Interviewer: The target is a BrnT family toxin from Polynucleobacter tropicus: MDFEWDLAKSNACRNSRNFDFAYVIAIFVDPTLLVEHDQRWDYGEERFRALGIVEGKVYVVVFTRRDKAIRIISARRANGMEVKRYEKNSSSQR

The starting antibody Fv, numbered sequentially along each chain, is: VH: EVQLVESGGGLVKPGGSLRLSCAASGYNIENYAVHWVRQAPGKGLEWIGYILEFLGKTHYNEKFKTRFTISVDKAKNSAYLQMNSLRAEDTAVYYCTRLTRGKTLTMYWGQGTLVTVSS VL: DIQMTQSPSSLSASVGDRVTITCRASEDISNKLAWYQQKPGKVPKLLIYDATSLKTGVPSRFSGTGSGTDYTLTISSLQPEDVATYFCQQLYSYPWTFGQGTKLEIK

Co-folded model of the target and the binder:
């Protein structure tokens, strides 16, 4: 599974949020990863939203399918409501 | 043109198994989530689960997760719903759907396939 | 699981009437709600998504309002072709759940 991203976006994430895309793609090995359709305005291409855990913290990653790669669009820490939704899903997916 | 066509429904005895098919045309099924939904006669809709093949991700309604399995055959551009240990309450029309979110929300539905579970 | 409760279960109205159907979620679903129309023997048709957004090609007499747990579908002037069963769906969290439906008939 190959990943790609805009380097400038990853650097901006690191500067403002103290992690980069290379770190956060570890969520894709989370067996209880919660994948949803992204609800934001978009450019006519399907975007997905993943809630997953890395080192005990839940992250939200927006991504899309590009040929043979997963393209990371944005990443942030999950808020309290998102953490609760992830935890509910994690329990049921056991 | 995007189309989804379900097949494989029929009459099955309680405790039996049945595999439903969802043939996709007009797009590569691997790249979009495929959802299965059912509607019992005279009743509302019930979400079964989805598969997003390019990620290897499935998600099941817990009600079905021990008896139903969703899969994709990329070569046939088709999704499947394997149903085991069927009961009378599983009698329903089964739909496969694709939900796409761009500028608007777009849903594609197949015509449905009827499964009847009866002694 | 988030339970969706529709009211009323059935409704009879005259052409030209304003019709309202309500949908209540057992918890806040943040406007992640869709409304569908289903005619007998047909697949469901999406009318409204994200609680208030009218799907392209759907007549403007249909509208959606609400927030939090309470949502409403309104038909401002009922037409004969609006005879159908209507139901809501929350898309906030898995499992996605649907209302039981409201059967709309003409008097």
């Amino acid at each position: 599974m190959d990943f790609e991203w805009d380097l400038a976006k990853s650097n901006a994430c690191r500067n403002s949020r103290n992690f980069d895309f290379a770190y956060v793609i570890a969520i894709f090995v989370d067996p209880t990863l919660l994948v949803e359709h992204d609800q934001r305005w978009d450019y006519g291409e399907e975007r997905f939203r993943a809630l997953g855990i890395v080192e005990g913290k839940v992250y939200v990653v927006v991504f899309t399918r590009r040929d043979k790669a997963i393209r990371i669009i944005s990443a942030r820490r999950a808020n309290g409501m998102e953490v609760k939704r992830y935890e509910k899903n994690s329990s049921s997916q056991r | 043109e995007v189309q989804l066509v379900e097949s494989g429904g029929g009459l099955v005895k309680p405790g039996g198994s049945l595999r439903l098919s969802c043939a996709a045309s007009g797009y590569n099924i691997e790249n979009y989530a495929v959802h299965w939904v059912r509607q019992a006669p005279g009743k509302g809709l019930e979400w079964i689960g989805y598969i997003l093949e390019f990620l290897g991700k499935t998600h099941y309604n817990e009600k079905f997760k021990t008896r139903f399995t969703i899969s994709v055959d990329k070569a046939k551009n088709s999704a499947y719903l394997q149903m085991n240990s069927l009961r009378a309450e599983d009698t329903a029309v089964y739909y496969c759907t694709r939900l796409t979110r761009g500028k608007t929300l777009t849903m594609y539905w197949g015509q449905g396939t009827l499964v009847t579970v009866s002694s | 699981d988030i339970q969706m409760t529709q009211s009323p279960s059935s409704l009879s109205a005259s052409v030209g009437d304003r019709v309202t159907i309500t949908c209540r979620a057992s918890e806040d679903i943040s406007n992640k709600l869709a409304w569908y129309q289903q005619k007998p023997g047909k697949v469901p048709k999406l009318l409204i998504y994200d609680a208030t957004s009218l799907k392209t090609g759907v007549p403007s007499r249909f509208s959606g309002t609400g927030s939090g747990t309470d949502y409403t579908l309104t038909i401002s002037s009922l037409q004969p072709e609006d005879v159908a069963t209507y139901f809501c769906q929350q898309l906030y969290s898995y499992p996605w759940t649907f209302g039981q439906g409201t059967k709309l008939e003409i008097k």

Designer: All structures and binding effects here are model predictions, so experiments might show something different.

Interviewer: What happens with heavy Tyr50Ala and His59Phe plus light Ser93Gln and Tyr94Asp?

Designer: They are predicted to impair binding severely. In the template, our best design so far, heavy Tyr50 and light Tyr94 both hydrogen-bond to the backbone of target Val35, on a strand. The mutant cannot be placed reliably, but alanine and aspartate are probably too short to keep those bonds.

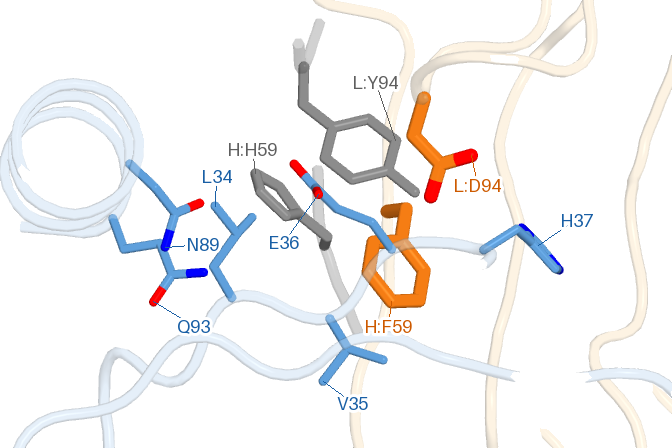
Heavy His59Phe and light Tyr94Asp near target Leu34, Val35, Asn89 and Gln93, with old side chains gray, new ones orange and target residues blue. Throughout, dashed lines are the polar contacts of just the one model drawn; the description keeps to bonds found in a majority of the models.

Interviewer: And heavy Leu55Phe with light Tyr92His, Tyr94Asp and Trp96Leu?

Designer: The predicted effect is strongly negative, and the binding mode is uncertain. Heavy Leu55 normally nestles against target Met1, Phe28, Val35 and Phe63, where a ring might crowd it. Light Asp94 would also bring charge to where tyrosine covers target Leu34.

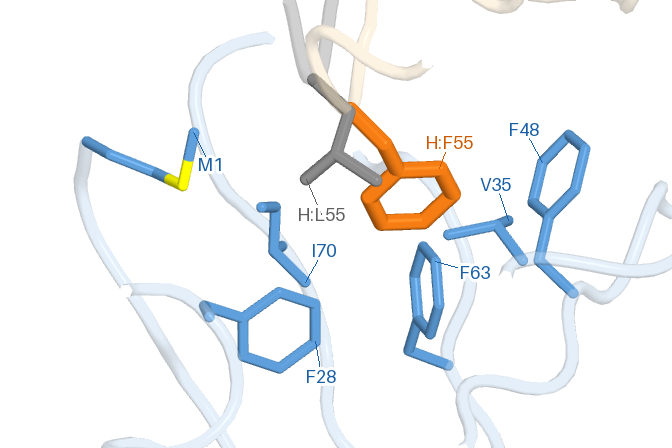
Heavy Leu55Phe, overlaid on the template pose, with target Met1, Phe28, Val35 and Phe63.

Interviewer: What about heavy Phe54Ala, Gly56Asp, Lys57Met and Lys103Ile?

Designer: That mutant is predicted to destabilize the complex greatly, leaving no dependable pose. Heavy Phe54, in CDR-H2, lies against target Phe48, Phe63, Arg65 and Ile70, a largely hydrophobic patch that alanine could hardly cover. Methionine also cannot donate heavy Lys57's hydrogen bond to the target Leu33 backbone.

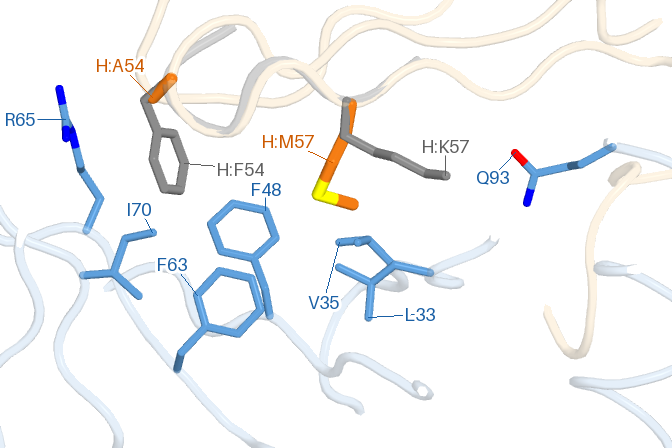
Heavy Phe54Ala and Lys57Met, overlaid on the template pose, with target Leu33, Phe48, Phe63 and Ile70.

Interviewer: How does heavy Leu52Gly with light Lys32Arg fare?

Designer: It is predicted to be highly deleterious. In the template, heavy Leu52 touches target Phe48, and light Lys32 touches target Gln39. The new contacts are unclear, but glycine removes a hydrophobic side chain and may loosen CDR-H2.

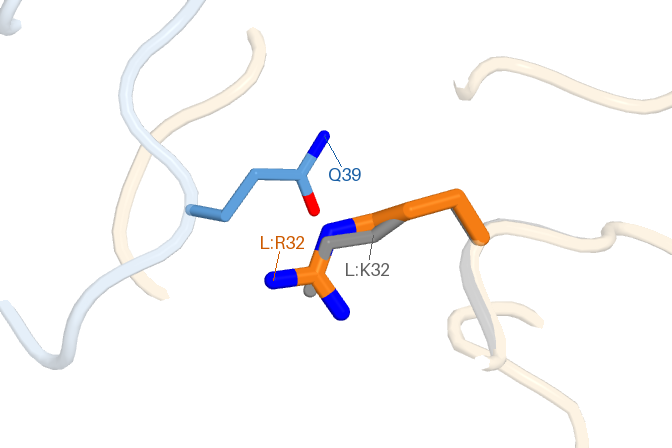
Light Lys32Arg, overlaid on the template pose, beside target Gln39.

Interviewer: And heavy Tyr32Leu and Lys57Arg with light Leu91Thr and Tyr94Ser?

Designer: These are predicted to impair binding sharply, with no trustworthy placement. Heavy Tyr32 loses the ring that meets target Glu46, and light Tyr94 the side chain that reaches target Leu34 and Val35. Either loss could matter, as could the other substitutions.

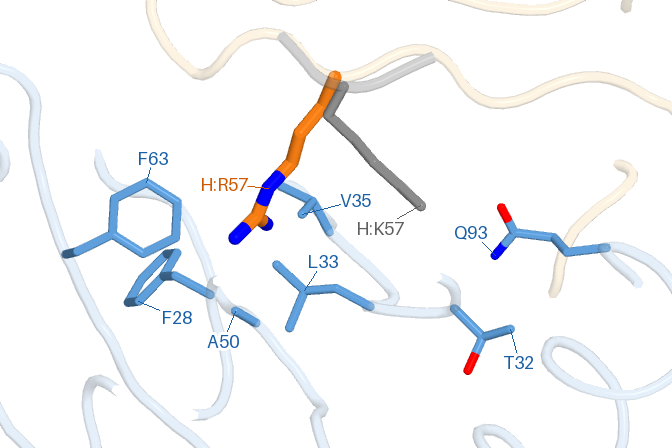
Heavy Lys57Arg, overlaid on the template pose, near target Thr32, Leu33 and Gln93.

Interviewer: What do light Lys32Arg and Ser93Asp do together?

Designer: They are predicted to improve binding greatly, and this mutant becomes the template. Light Ser93, in CDR-L3, simply rests against target Arg85. Aspartate keeps that contact, adding a salt bridge to Lys88 and a hydrogen bond to Asn89 on the same target helix. The light Tyr94 backbone also bonds to target Lys88. Light Arg32 still touches target Gln39 but sits near the like charges of Arg49 and Arg85, so I suspect the aspartate helps more, though neither substitution is isolated.

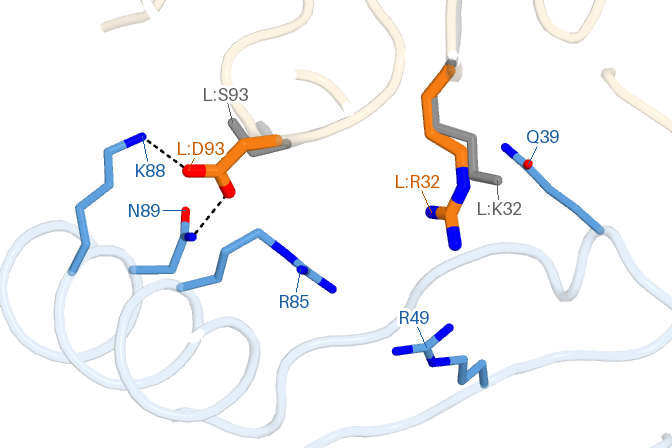
Light Ser93Asp and Lys32Arg with target Gln39, Arg49, Arg85, Lys88 and Asn89.

Interviewer: What about heavy Glu30Ser and Phe54Met?

Designer: The predicted effect is very negative, and no clear pose emerges. Serine cannot make heavy Glu30's salt bridge to target Arg65, and flexible methionine may fit the target's aromatic patch less well than a flat ring.

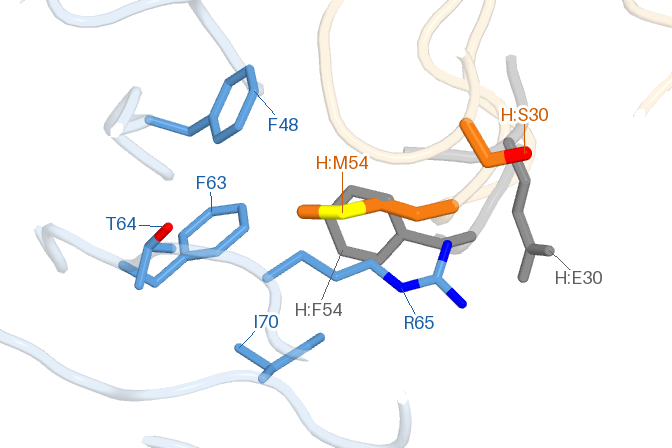
Heavy Phe54Met and Glu30Ser with target Phe48, Phe63, Arg65 and Ile70.

Interviewer: And heavy Phe54Leu with light Arg32Lys?

Designer: That pair is predicted to be strongly deleterious, with uncertain geometry. Lysine merely restores the starting residue by target Gln39, which makes the lost ring my main suspect. Hydrophobicity alone may not suffice against target Phe48 and Phe63.

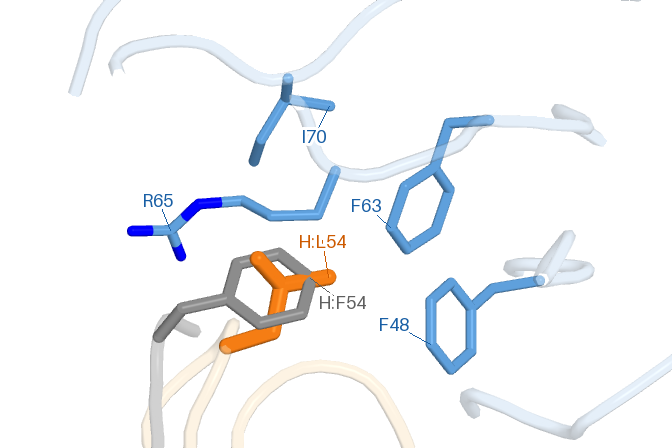
Heavy Phe54Leu beside target Phe48, Phe63, Arg65 and Ile70.

Interviewer: How about heavy Gly102Ser with light Tyr49Gln?

Designer: It is predicted to be neutral, so the template stays. Heavy Gly102, in CDR-H3, grazes target Trp41 and Asp42, while serine brushes more of that loop without a firm hold. The heavy Arg101 side chain gains a hydrogen bond to the target Gln39 backbone, to no evident benefit. Light framework position 49 makes no lasting contact either way.

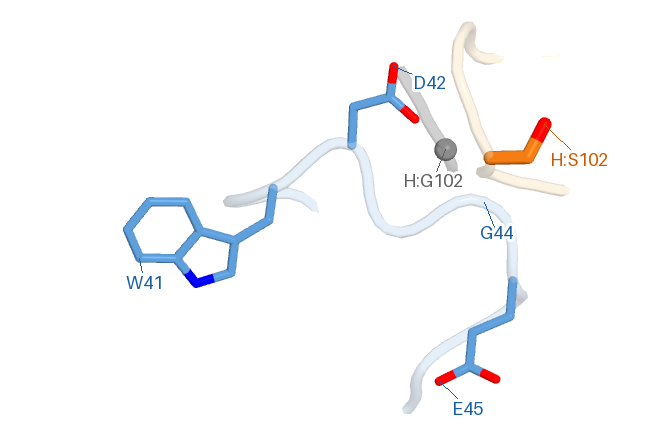
Heavy Gly102Ser near target Trp41, Asp42, Gly44 and Glu45.

Interviewer: What of heavy Phe54Met with light Arg32Asp, Leu91Tyr and Asp93Ser?

Designer: They are predicted to destabilize the complex severely. Without a credible pose I can only infer why: the mutant gives up both the heavy Phe54 ring and the light Asp93 charge that pairs with target Lys88.

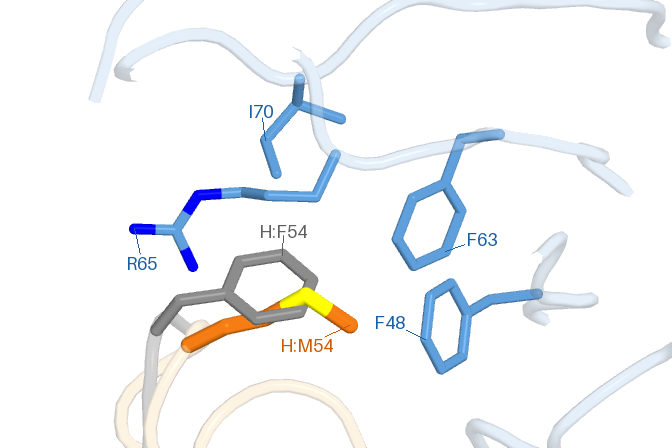
Heavy Phe54Met among target Phe48, Phe63, Arg65 and Ile70.

Interviewer: And heavy Leu52Met, Leu99Tyr, Thr100Ser and Arg101Asn?

Designer: This set is predicted to be beneficial, and all four enter the template. Heavy Met52 keeps leucine's contact with target Phe48 and also reaches Val35. Heavy Tyr99 lies against target His37, as leucine does, while heavy position 100 still only skims target Glu46. Heavy Arg101 lies along target His37 to Gln39, its backbone bonded to Glu46; the compact asparagine instead hydrogen-bonds to the target Asp38 backbone. No single substitution can take the credit.

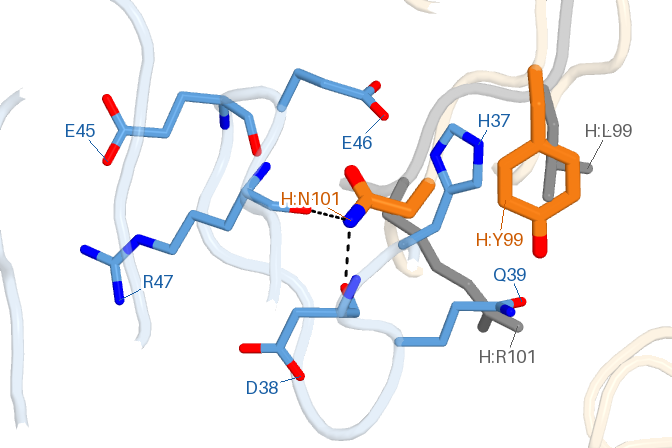
Heavy Arg101Asn and Leu99Tyr with target His37, Asp38, Gln39 and Glu46.

Interviewer: What happens with heavy Tyr99Leu and Asn101Arg?

Designer: Those reversions are predicted to impair binding greatly. Heavy Leu99 still meets target His37, even adding a backbone hydrogen bond, but heavy Arg101 trades the bond to target Asp38 for glancing contacts. Hydrogen bonds also vanish from heavy His35, heavy Lys57 and light Asp93 to target His37, Gln93 and Asn89, respectively. Heavy Tyr99, Asn101 or both may therefore help seat the wider interface.

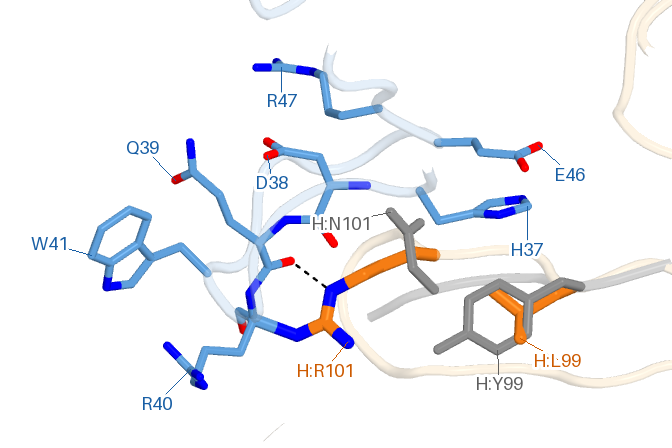
Heavy Asn101Arg and Tyr99Leu with target His37, Asp38, Gln39 and Trp41.

Interviewer: And heavy Asn31Asp, Leu55Ser and Asn101Ala with light Tyr92Arg?

Designer: The predicted effect is strongly negative, with the pose unresolved. Heavy Ser55 would offer little to the hydrophobic patch, heavy Ala101 lacks the amide that bonds to target Asp38, and light Arg92 could repel target Arg85, which the tyrosine rests against.

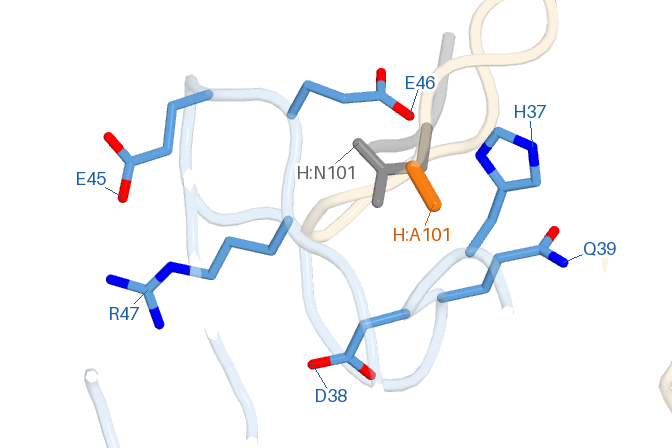
Heavy Asn101Ala, overlaid on the template pose, near target His37, Asp38 and Gln39.

Interviewer: What about heavy Phe54Ala and Tyr99Phe?

Designer: The mutant is predicted to be highly deleterious. Heavy Ala54 retains only target Arg65, losing Phe48, Phe63 and Ile70, whereas heavy Phe99 keeps target His37. The heavy Glu30 salt bridge and heavy Met52's contact with target Val35 also go, and new contacts from heavy Tyr32 and Arg98 do not compensate. The missing ring seems the likelier cause.

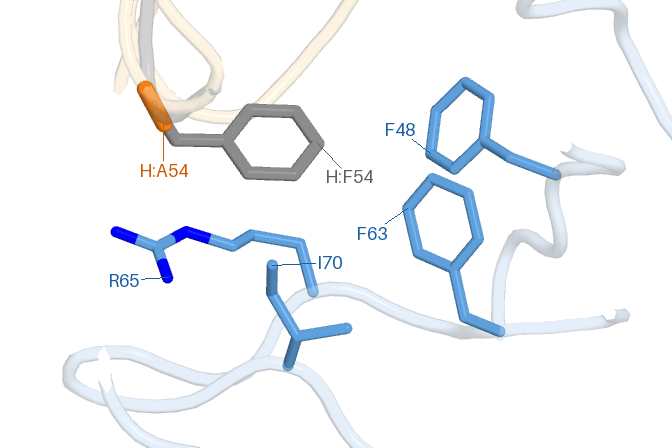
Heavy Phe54Ala with target Phe48, Phe63, Arg65 and Ile70.

Interviewer: And heavy Arg98Asn with Gly102Ser?

Designer: They are predicted to stabilize the complex, and both are kept. Heavy Arg98 has no consistent partner, and asparagine only grazes target His37. Where glycine skims target Asp42, heavy Ser102 settles against target Glu45 and Glu46, and heavy Thr104 pairs backbone to backbone with target Gly44. Meanwhile, heavy Asn101 loses its bond to target Asp38, and light Arg32 leaves target Gln39. Since Gly102Ser also appears in a neutral mutant, its value may depend on the surrounding CDR-H3 residues.

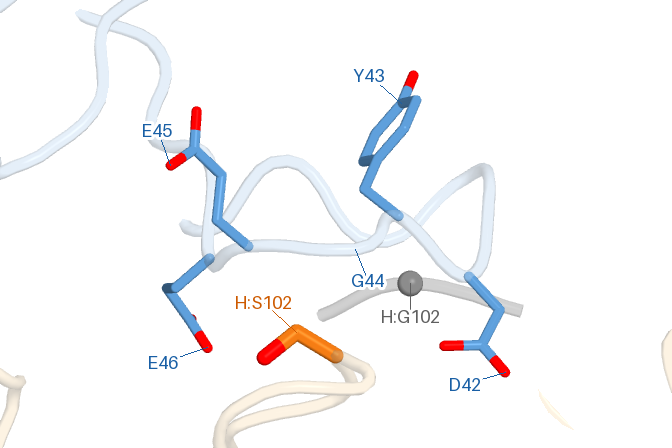
Heavy Gly102Ser, with the previous binder overlaid on the new pose, beside target Asp42 through Glu46.

Interviewer: Which design comes out best overall?

Designer: This latest template, predicted to bind far better than the start. It carries light Lys32Arg and Ser93Asp with heavy Leu52Met, Arg98Asn, Leu99Tyr, Thr100Ser, Arg101Asn and Gly102Ser: VH: EVQLVESGGGLVKPGGSLRLSCAASGYNIENYAVHWVRQAPGKGLEWIGYIMEFLGKTHYNEKFKTRFTISVDKAKNSAYLQMNSLRAEDTAVYYCTNYSNSKTLTMYWGQGTLVTVSS VL: DIQMTQSPSSLSASVGDRVTITCRASEDISNRLAWYQQKPGKVPKLLIYDATSLKTGVPSRFSGTGSGTDYTLTISSLQPEDVATYFCQQLYDYPWTFGQGTKLEIK

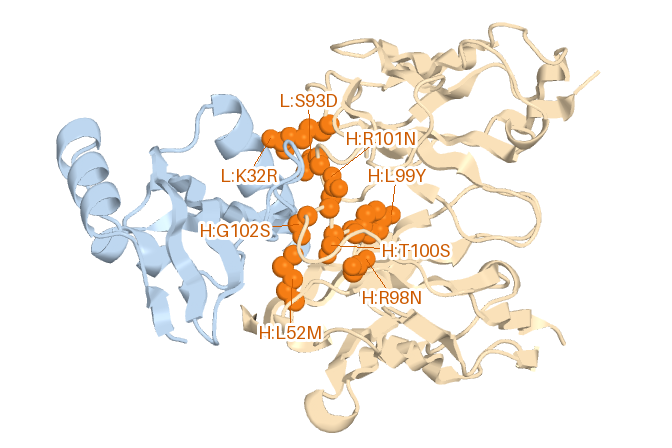
The final complex, with the target pale blue, the binder pale orange and side chains that differ from the start as orange spheres.

Interviewer: So what does this target want from a binder?

Designer: The predictions favor a hydrophobic CDR-H2, with heavy Met52, Phe54 and Leu55 covering the patch around target Val35, Phe48 and Phe63. They favor tyrosines at heavy 50 and light 94 to reach the target Val35 backbone, and acids at heavy 30 and light 93 facing target Arg65 and Lys88. In CDR-H3, they favor heavy Tyr99 against target His37, flanked by small polar residues that let the loop follow the target around Gly44 to Glu46.

They argue against replacing heavy Phe54, even with leucine or methionine, shrinking its hydrophobic neighbors, or shortening light Tyr94. Every mutant combines substitutions, so these preferences for individual positions remain inferences.